# Editing a minibinder against a sortase

The target is a sortase from Chloroflexota.

Target sequence: MEVPLELQIPVLNVKAPVLGVGLTAENVMDAPKGPIGDPIWHTAFWYRGSGIPGEPGTAVIAGHVTDLLSNPEIFANLHKLKPGDVIVVRAKNPALDIRFIVDQIKVYSIQDSSTPAVLTKIFGIGPIEGTGPQPAPDGLSHLTLITCAGSYANGQFDQRTVVFATRSQEGQSNNQP

Starting binder sequence: NKTRLERRMEFAARTREEFRRENGNDLEALKAKAAELRELAKKNPDYEAAYHMFRIALFIRQL

In silico complex, binder last:
């Protein structure tokens, strides 16, 4: 799968283009920022070191909570998601919409987000033996959305809002036997 | 009878916890450790999971 084309969160009216970030260790672009008014502030960021949306494993997509002028951005209201809400990742090759259902929303301090258990839940099992991100132990496709939260001081927010979601099977809610 | 993957993840977790005990969330220490692990992982795949875990910690820290 190539870089996802668009991220949608209908209940929040989010519809944002997706940019792949975080190449190999030598070419990492982690959370792009730009000058005031730059479209980068309205862009979702898929971390290339994470899983591919829709495939077994965990894909991670980040986005800004505010721009440089503290105007709300695409993930300003991420914390308002509830279990059962829908997230859509629109892929290009193949051309399809991949549907995820929110499982859980958590707010972590930076300290709490850095424990091995939380890091593994957020990002899954990464590249092993040079083969890329590993499938989740449950065999499912997971999506993590993450943005800044809490108080801004000393050039950074002190918390992270993290949304955990799992791919739904298409047609399952309405037409399953 | 742990798998290779399980052993590598346990090593990564121990390494991360030891680092946190010694350094907390110090950004410059985290950058230095991630760079060290990157170089080790180029030579030995047993370090890949640890490098990955520190890369993610750094990514989240810098958001």
């Amino acid at each position: 799968m190539e870089v996802p084309l668009e991220l949608q969160i209908p209940v929040l009216n989010v519809k944002a283009p997706v940019l792949g970030v975080g190449l190999t260790a030598e070419n990492v672009m982690d959370a792009p920022k730009g000058p005031i008014g730059d479209p980068i502030w309205h862009t979702a960021f898929w971390y290339r070191g994470s899983g591919i949306p829709g495939e077994p494993g965990t894909a991670v997509i980040a986005g800004h909570v505010t721009d440089l002028l503290s105007n709300p951005e695409i993930f300003a209201n991420l914390h308002k998601l509830k279990p059962g809400d829908v997230i859509v990742v629109r892929a290009k090759n193949p051309a399809l919409d991949i549907r995820f259902i929110v499982d859980q929303i958590k707010v972590y301090s930076i300290q709490d987000s850095s424990t091995p258990a939380v890091l593994t839940k957020i990002f899954g099992i990464g590249p092993i033996e040079g083969t890329g991100p590993q499938p989740a132990p449950d065999g499912l496709s997971h999506l993590t959305l993450i943005t800044c939260a809490g108080s801004y001081a000393n050039g950074q927010f002190d918390q992270r809002t993290v949304v955990f979601a799992t791919r739904s099977q298409e047609g399952q809610s309405n037409n399953q036997p | 009878n742990k798998t290779r993957l399980e052993r590598r993840m346990e090593f990564a977790a121990r390494t991360r916890e030891e680092f946190r005990r010694e350094n907390g969330n110090d950004l410059e220490a985290l950058k230095a450790k991630a760079a060290e692990l990157r170089e080790l992982a180029k030579k030995n795949p047993d370090y890949e999971a640890a490098y990955h875990m520190f890369r993610i910690a750094l990514f989240i820290r810098q958001l």

Computation, rather than experiment, lies behind every structure and every effect on binding described here.

## H52L

Does H52L do anything to predicted binding at all? Yes, it weakens it. The binder's His52, in helix 3, rests against target Pro127, whereas leucine only grazes Ile125. Binder Leu5 picks up Pro127, but Arg8, Pro45 and Glu48 lose interactions with target Glu129. A flat ring may suit this loop better than a branched chain.

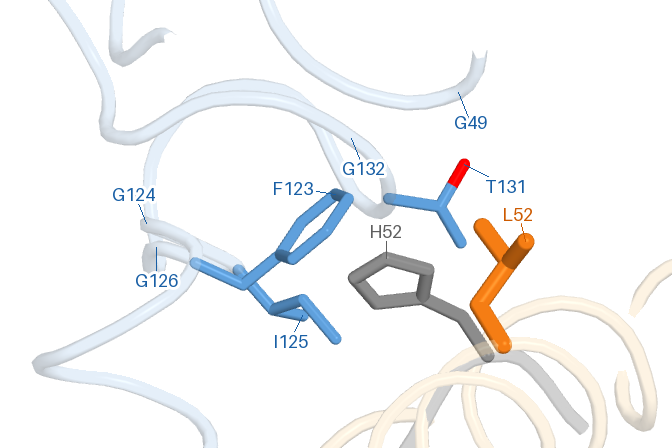
H52L near target Phe123, Ile125 and Gly126, with the old side chain gray, the new one orange and target residues blue. Throughout, dashed lines are the polar contacts of just the one model drawn; the description keeps to bonds found in a majority of the models.

## I60T

Does I60T strengthen the binder's predicted hold on the target? No, it becomes far weaker. Binder Ile60, late in helix 3, nestles against target Ile122, Ile146 and Arg160. With threonine, the binder cannot be placed reliably. A smaller, more polar side chain probably leaves this largely greasy site poorly filled.

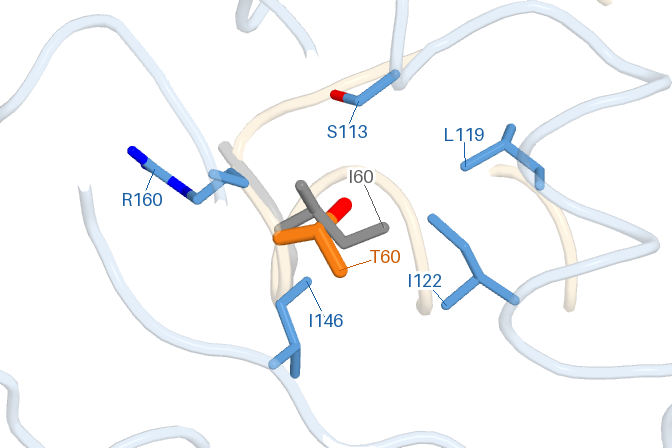
I60T overlaid on the earlier design's pose, near target Ile122, Ile146 and Arg160.

## R38I and H52L

How is predicted binding affected by R38I with H52L? Very negatively. Binder Arg38, in helix 2, only brushes target Ala25, while His52 lies against Pro127. The candidate has no dependable bound structure. Since H52L alone costs less, R38I appears to add harm, though its faint original contact does not explain why.

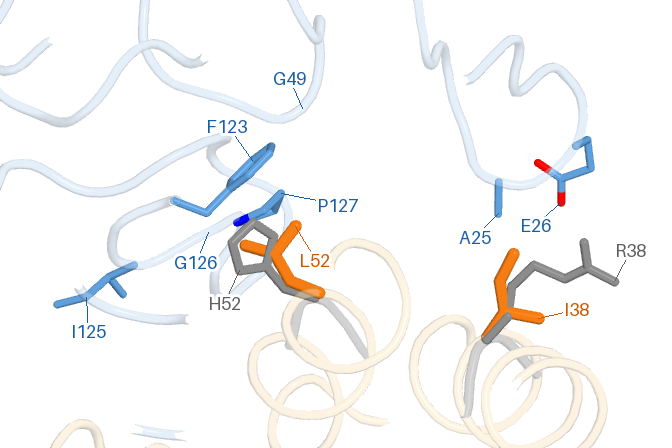
R38I and H52L overlaid on the earlier design's pose, near target Ala25, Ile125 and Pro127.

## A13L and N25Q

Do A13L and N25Q change predicted binding at all? Yes, they weaken it. In binder helix 1, Leu13 touches target Pro116 just as alanine does. In the following loop, Gln25 keeps the contact with target Gln111 and adds a hydrogen bond to Ser114. However, binder Arg4 and Arg8 lose their salt bridges to Glu129, which may outweigh that gain. Neither edit can be blamed separately.

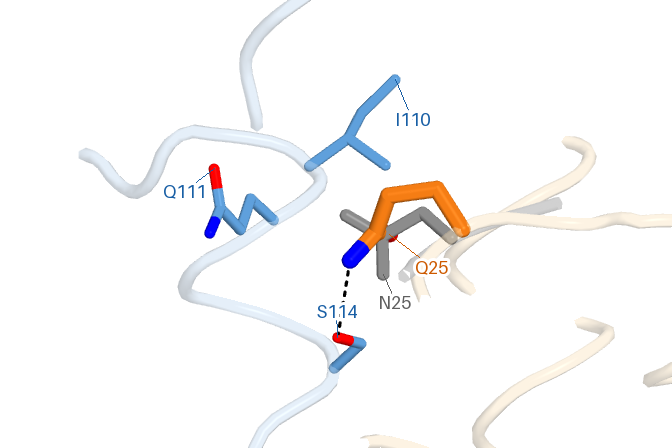
N25Q near target Ile110, Gln111 and Ser114.

## R61Q

Does R61Q strengthen predicted binding? Yes, and this candidate becomes the best design so far. Binder Arg61, near the end of helix 3, hydrogen-bonds to target Gln156 and, through its backbone, to Arg160. Glutamine makes backbone hydrogen bonds with both and also leans on Ile110. That added nonpolar contact may account for the gain.

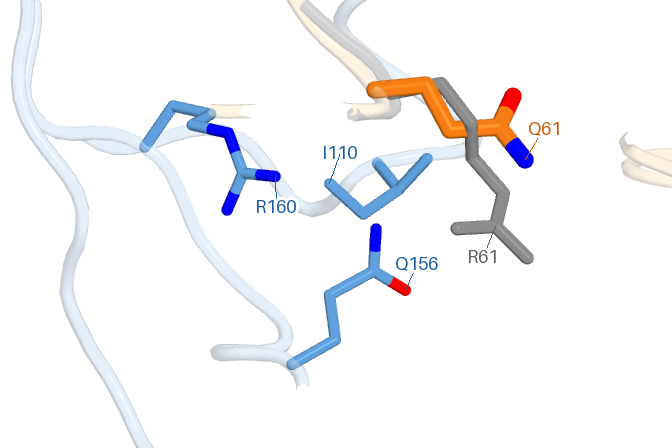
R61Q near target Ile110, Gln156 and Arg160.

## N25D, I56R and L63I

How do N25D, I56R and L63I affect predicted binding? Positively, and all three carry forward. Binder residue 25 hardly reaches the target in either form. In helix 3, Arg56 gives up isoleucine's contact with target Leu119, keeps Phe123 and hydrogen-bonds to the backbone of Gly124 and Gly126. Arginine plausibly fits because its stem can cover a ring while its tip reaches carbonyl oxygens.

At the binder's tail, Ile63 keeps target Ile146 and trades Arg160 for Ala62 and Cys148. The set wins despite losses elsewhere, including binder Arg55's hydrogen bond to target Tyr47, but no single edit can take the credit.

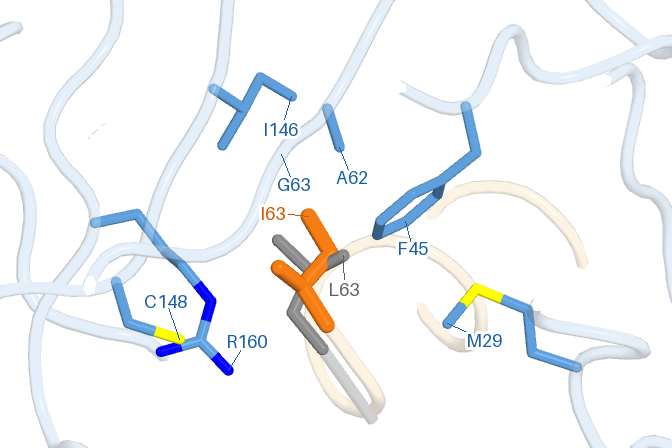
L63I near target Ala62, Ile146, Cys148 and Arg160.

## K31R and I63M

Do K31R and I63M do anything to predicted binding? Not really, so neither is kept. Binder Lys31, in helix 2, touches target Asn27, while arginine finds no lasting partner. Met63 stays on target Ile146 but exchanges Ala62 and Cys148 for Ala31, Thr147 and Arg160. Binder Arg56 and Gln62 gain hydrogen bonds to the target, so gains and losses may simply cancel.

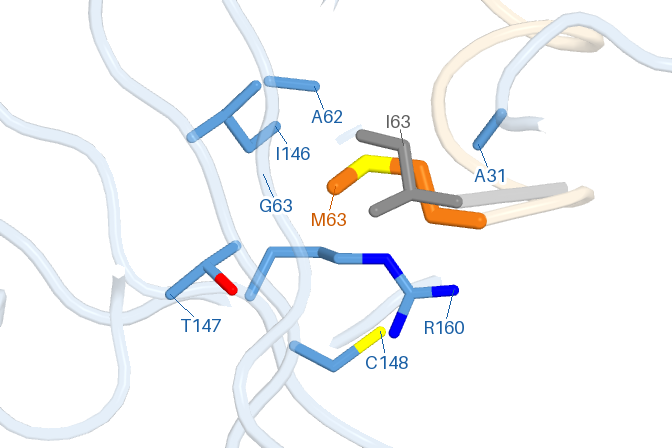
I63M near target Ala31, Ile146, Thr147 and Arg160.

## R16M and Q61R

Do R16M and Q61R strengthen predicted binding? Yes, and the pair gives the best design so far. In binder helix 1, Met16 gives up arginine's hydrogen bonds to target Ser114 but stays against Pro116, a natural partner for a nonpolar chain. The restored Arg61 keeps glutamine's contacts with Ile110 and Arg160. Binder Asp25 now hydrogen-bonds to target Gln111, and Ala57 regains Leu119.

Since glutamine earlier beats arginine at 61, either R16M outweighs the reversal or the preference depends on the surrounding residues.

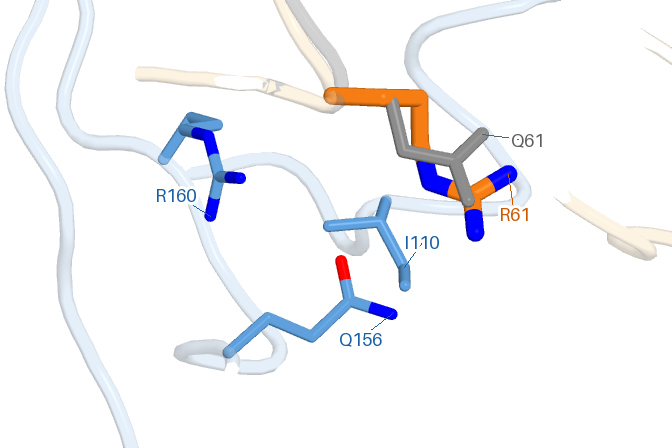
Q61R near target Ile110, Gln156 and Arg160.

## I60E and Q62V

What happens to predicted binding with I60E and Q62V? It drops sharply, and no trustworthy complex emerges. Binder Ile60 now sits against target Ile122, Phe123 and Arg160, while Gln62 touches Met29 and hydrogen-bonds to its backbone. Burying a charge at 60 is probably costly even with Arg160 nearby, and valine has no polar group to replace glutamine's. Either could contribute.

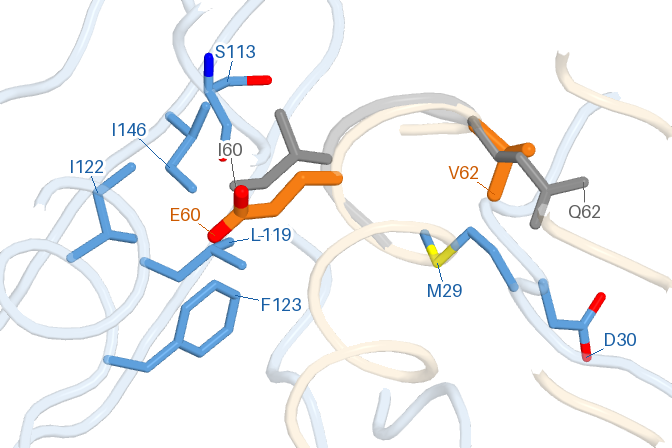
I60E and Q62V overlaid on the earlier design's pose, near target Met29, Ile122 and Phe123.

## R61Y

Does R61Y make any difference to predicted binding? Yes, it weakens it. Binder Tyr61 keeps the contacts with target Ile110 and Arg160 and adds Ser114. Yet binder Met53 and Ala57 both lose target Leu119. The bulky ring may nudge helix 3 away from that nonpolar surface.

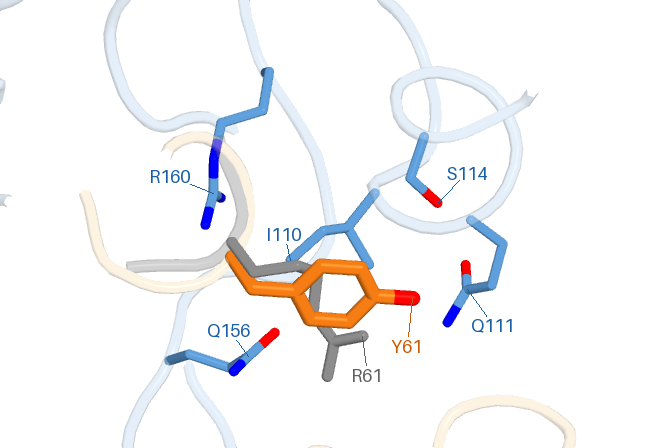
R61Y near target Ile110, Ser114 and Arg160.

## M9I, I60Y and R61N

Do M9I, I60Y and R61N tighten predicted binding? No, it gets much weaker. Binder residue 9, in helix 1, shifts from target Ile128 to Ile125. Tyr60 keeps isoleucine's partners, adds Ile110 and Ser113, and hydrogen-bonds to the backbone of Ser109. Asn61 adds a hydrogen bond to Ser113.

Meanwhile, binder Arg20 loses its hydrogen bonds to target Gln111 and Ser114. Tyrosine may be too large for the site, although the edits cannot be separated. More contacts need not mean a better fit.

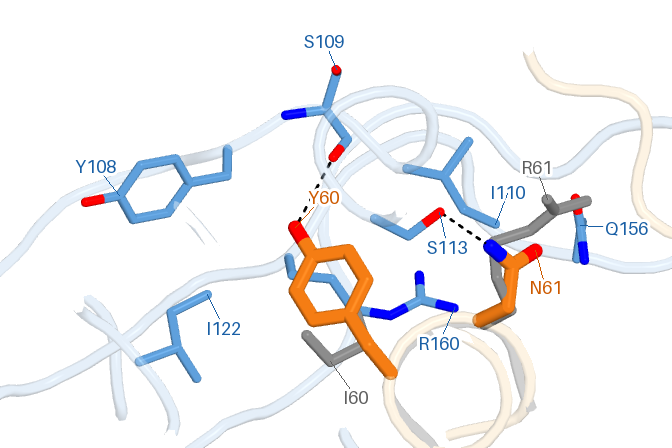
I60Y and R61N near target Ser109, Ser113, Ile122 and Arg160.

## M9W

How is predicted binding affected by M9W? It isn't, really, and methionine stays. Binder Trp9 leaves target Ile128 to lie against Ile125 and Thr120, hydrogen-bonding to the latter, while binder Arg8 takes up Ile128. This position seems roomy enough for a large ring, without rewarding it.

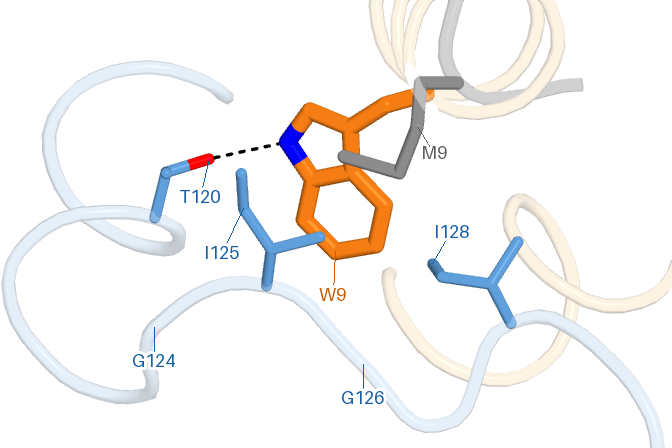
M9W near target Thr120, Ile125 and Ile128.

## R56M and F59Q

Do R56M and F59Q alter predicted binding at all? Yes, they weaken it. Binder Met56 still covers target Phe123 but cannot supply arginine's hydrogen bond to the Gly126 backbone. One turn along, binder Phe59 touches target Met29, Tyr47, Ala62 and Phe123, whereas glutamine keeps only Met29 and Tyr47. Binder Ile60 also loses target Ile122. Both the missing polar tip and the missing ring could matter, despite new contacts from binder Glu48.

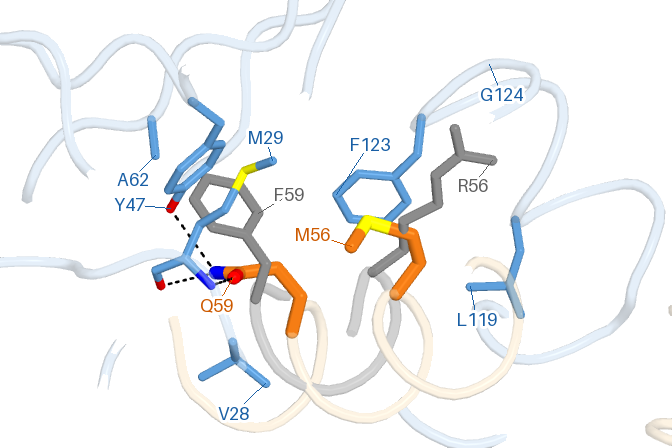
R56M and F59Q near target Met29, Tyr47, Ala62 and Phe123.

## R55V

Does R55V strengthen predicted binding? No, it stays about the same, and the edit is dropped. In the best design so far, binder Arg55 in helix 3 simply rests on target Leu23, and valine does likewise. Binder Arg38 loses its hydrogen bond to target Ala25 at no evident cost. The charge at 55 seems dispensable here.

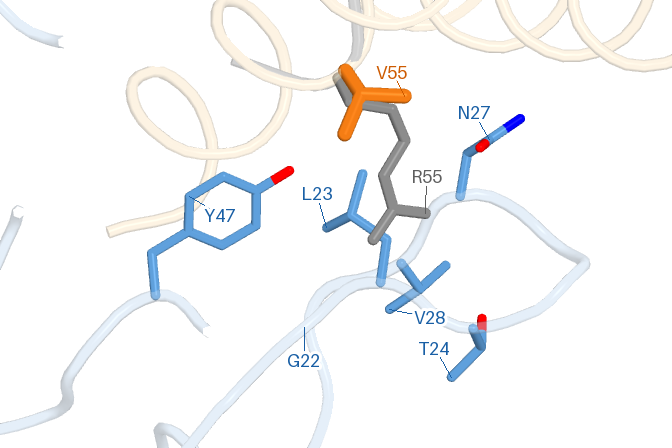
R55V near target Leu23, Val28 and Tyr47.

## D25N and R56I

How does predicted binding respond to D25N and R56I? Negatively. Both restore starting residues. Binder Asn25 touches target Gln111 without aspartate's hydrogen bond. Ile56 keeps Phe123 and recovers Leu119, but forfeits the bond to the Gly126 backbone. The result suggests that the lost polar links are worth more than the recovered packing, without showing which matters more.

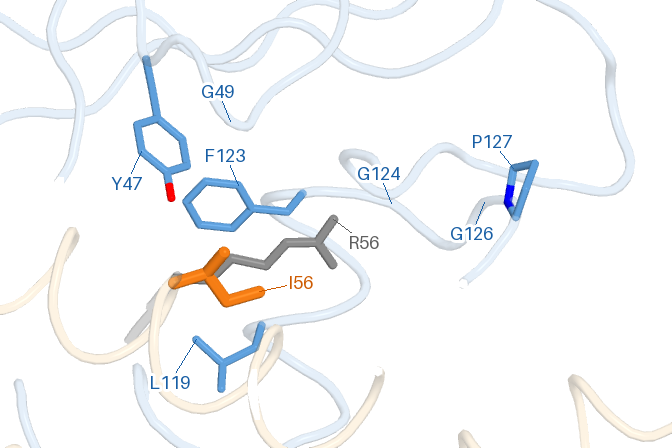
R56I near target Leu119, Phe123 and Gly126.

## E17K, I60F and I63M

Do E17K, I60F and I63M do anything to predicted binding? Yes, they weaken it. In binder helix 1, Lys17 touches target Pro116 as glutamate does. Phe60 adds target Tyr108, Ser113 and Ile146 to isoleucine's partners, while Met63 trades Ala62 and Cys148 for Thr147 and Arg160.

Binder Arg20 gains a hydrogen bond to target Thr115 but loses one to Ser114, and Asp25 and Arg56 lose theirs to Gln111 and Gly126. A ring at 60 may again shift the binder, though the other edits could share the blame.

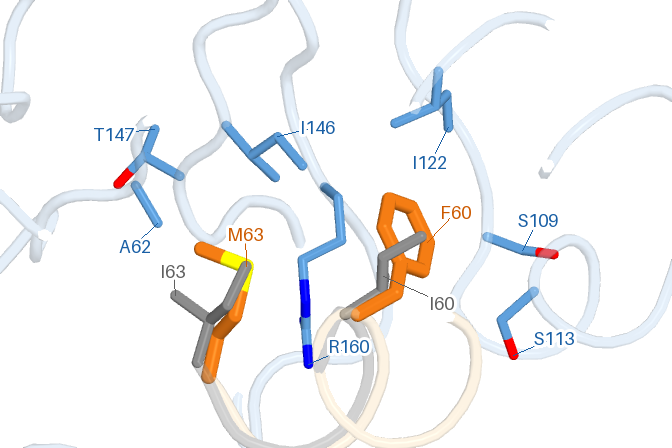
I60F and I63M near target Ser113, Ile122, Ile146 and Arg160.

## What this target wants from a binder

The best design overall comes from the R16M and Q61R candidate. It differs from the start by R16M, N25D, I56R and L63I, and is predicted to bind far better, with a confidently modelled interface.

Final binder sequence: NKTRLERRMEFAARTMEEFRRENGDDLEALKAKAAELRELAKKNPDYEAAYHMFRRALFIRQI

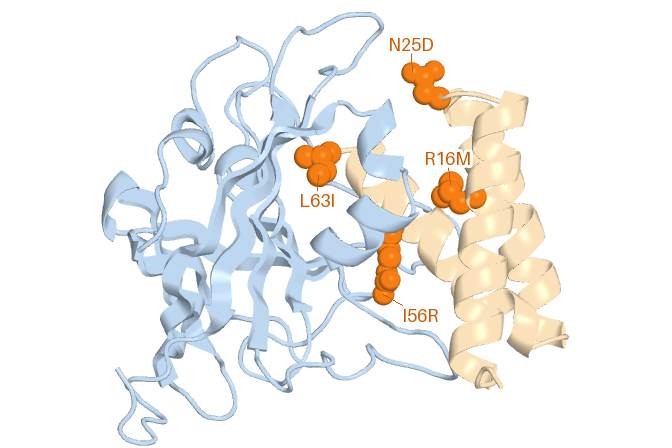
The final complex, with the target pale blue, the binder pale orange and side chains that differ from the start as orange spheres.

The predictions favor a mostly nonpolar face on binder helix 3, edged with hydrogen bonds. Position 60 looks the most demanding: isoleucine suits target Ile122 and Phe123, and every candidate with a polar, charged or aromatic replacement fares worse. Histidine is preferred to leucine at 52, beside target Pro127. With less certainty, since these are tested only in combination, the predictions favor arginine at 56 to span Phe123 and the Gly126 backbone, phenylalanine at 59 against Met29 and Tyr47, and a nonpolar residue at 63 against Ile146. Binder position 61 accepts a flexible arginine or glutamine along target Ile110.

Elsewhere, the favored design places binder Met16 on target Pro116, uses Arg20 and Asp25 to hydrogen-bond around Gln111 and Ser114, and pairs Arg4 and Arg8 with Glu129. Binder positions 9 and 55 appear more forgiving. The predictions argue against tyrosine at 61, against replacing Ile60, and against buying local contacts at the expense of established ones across the interface.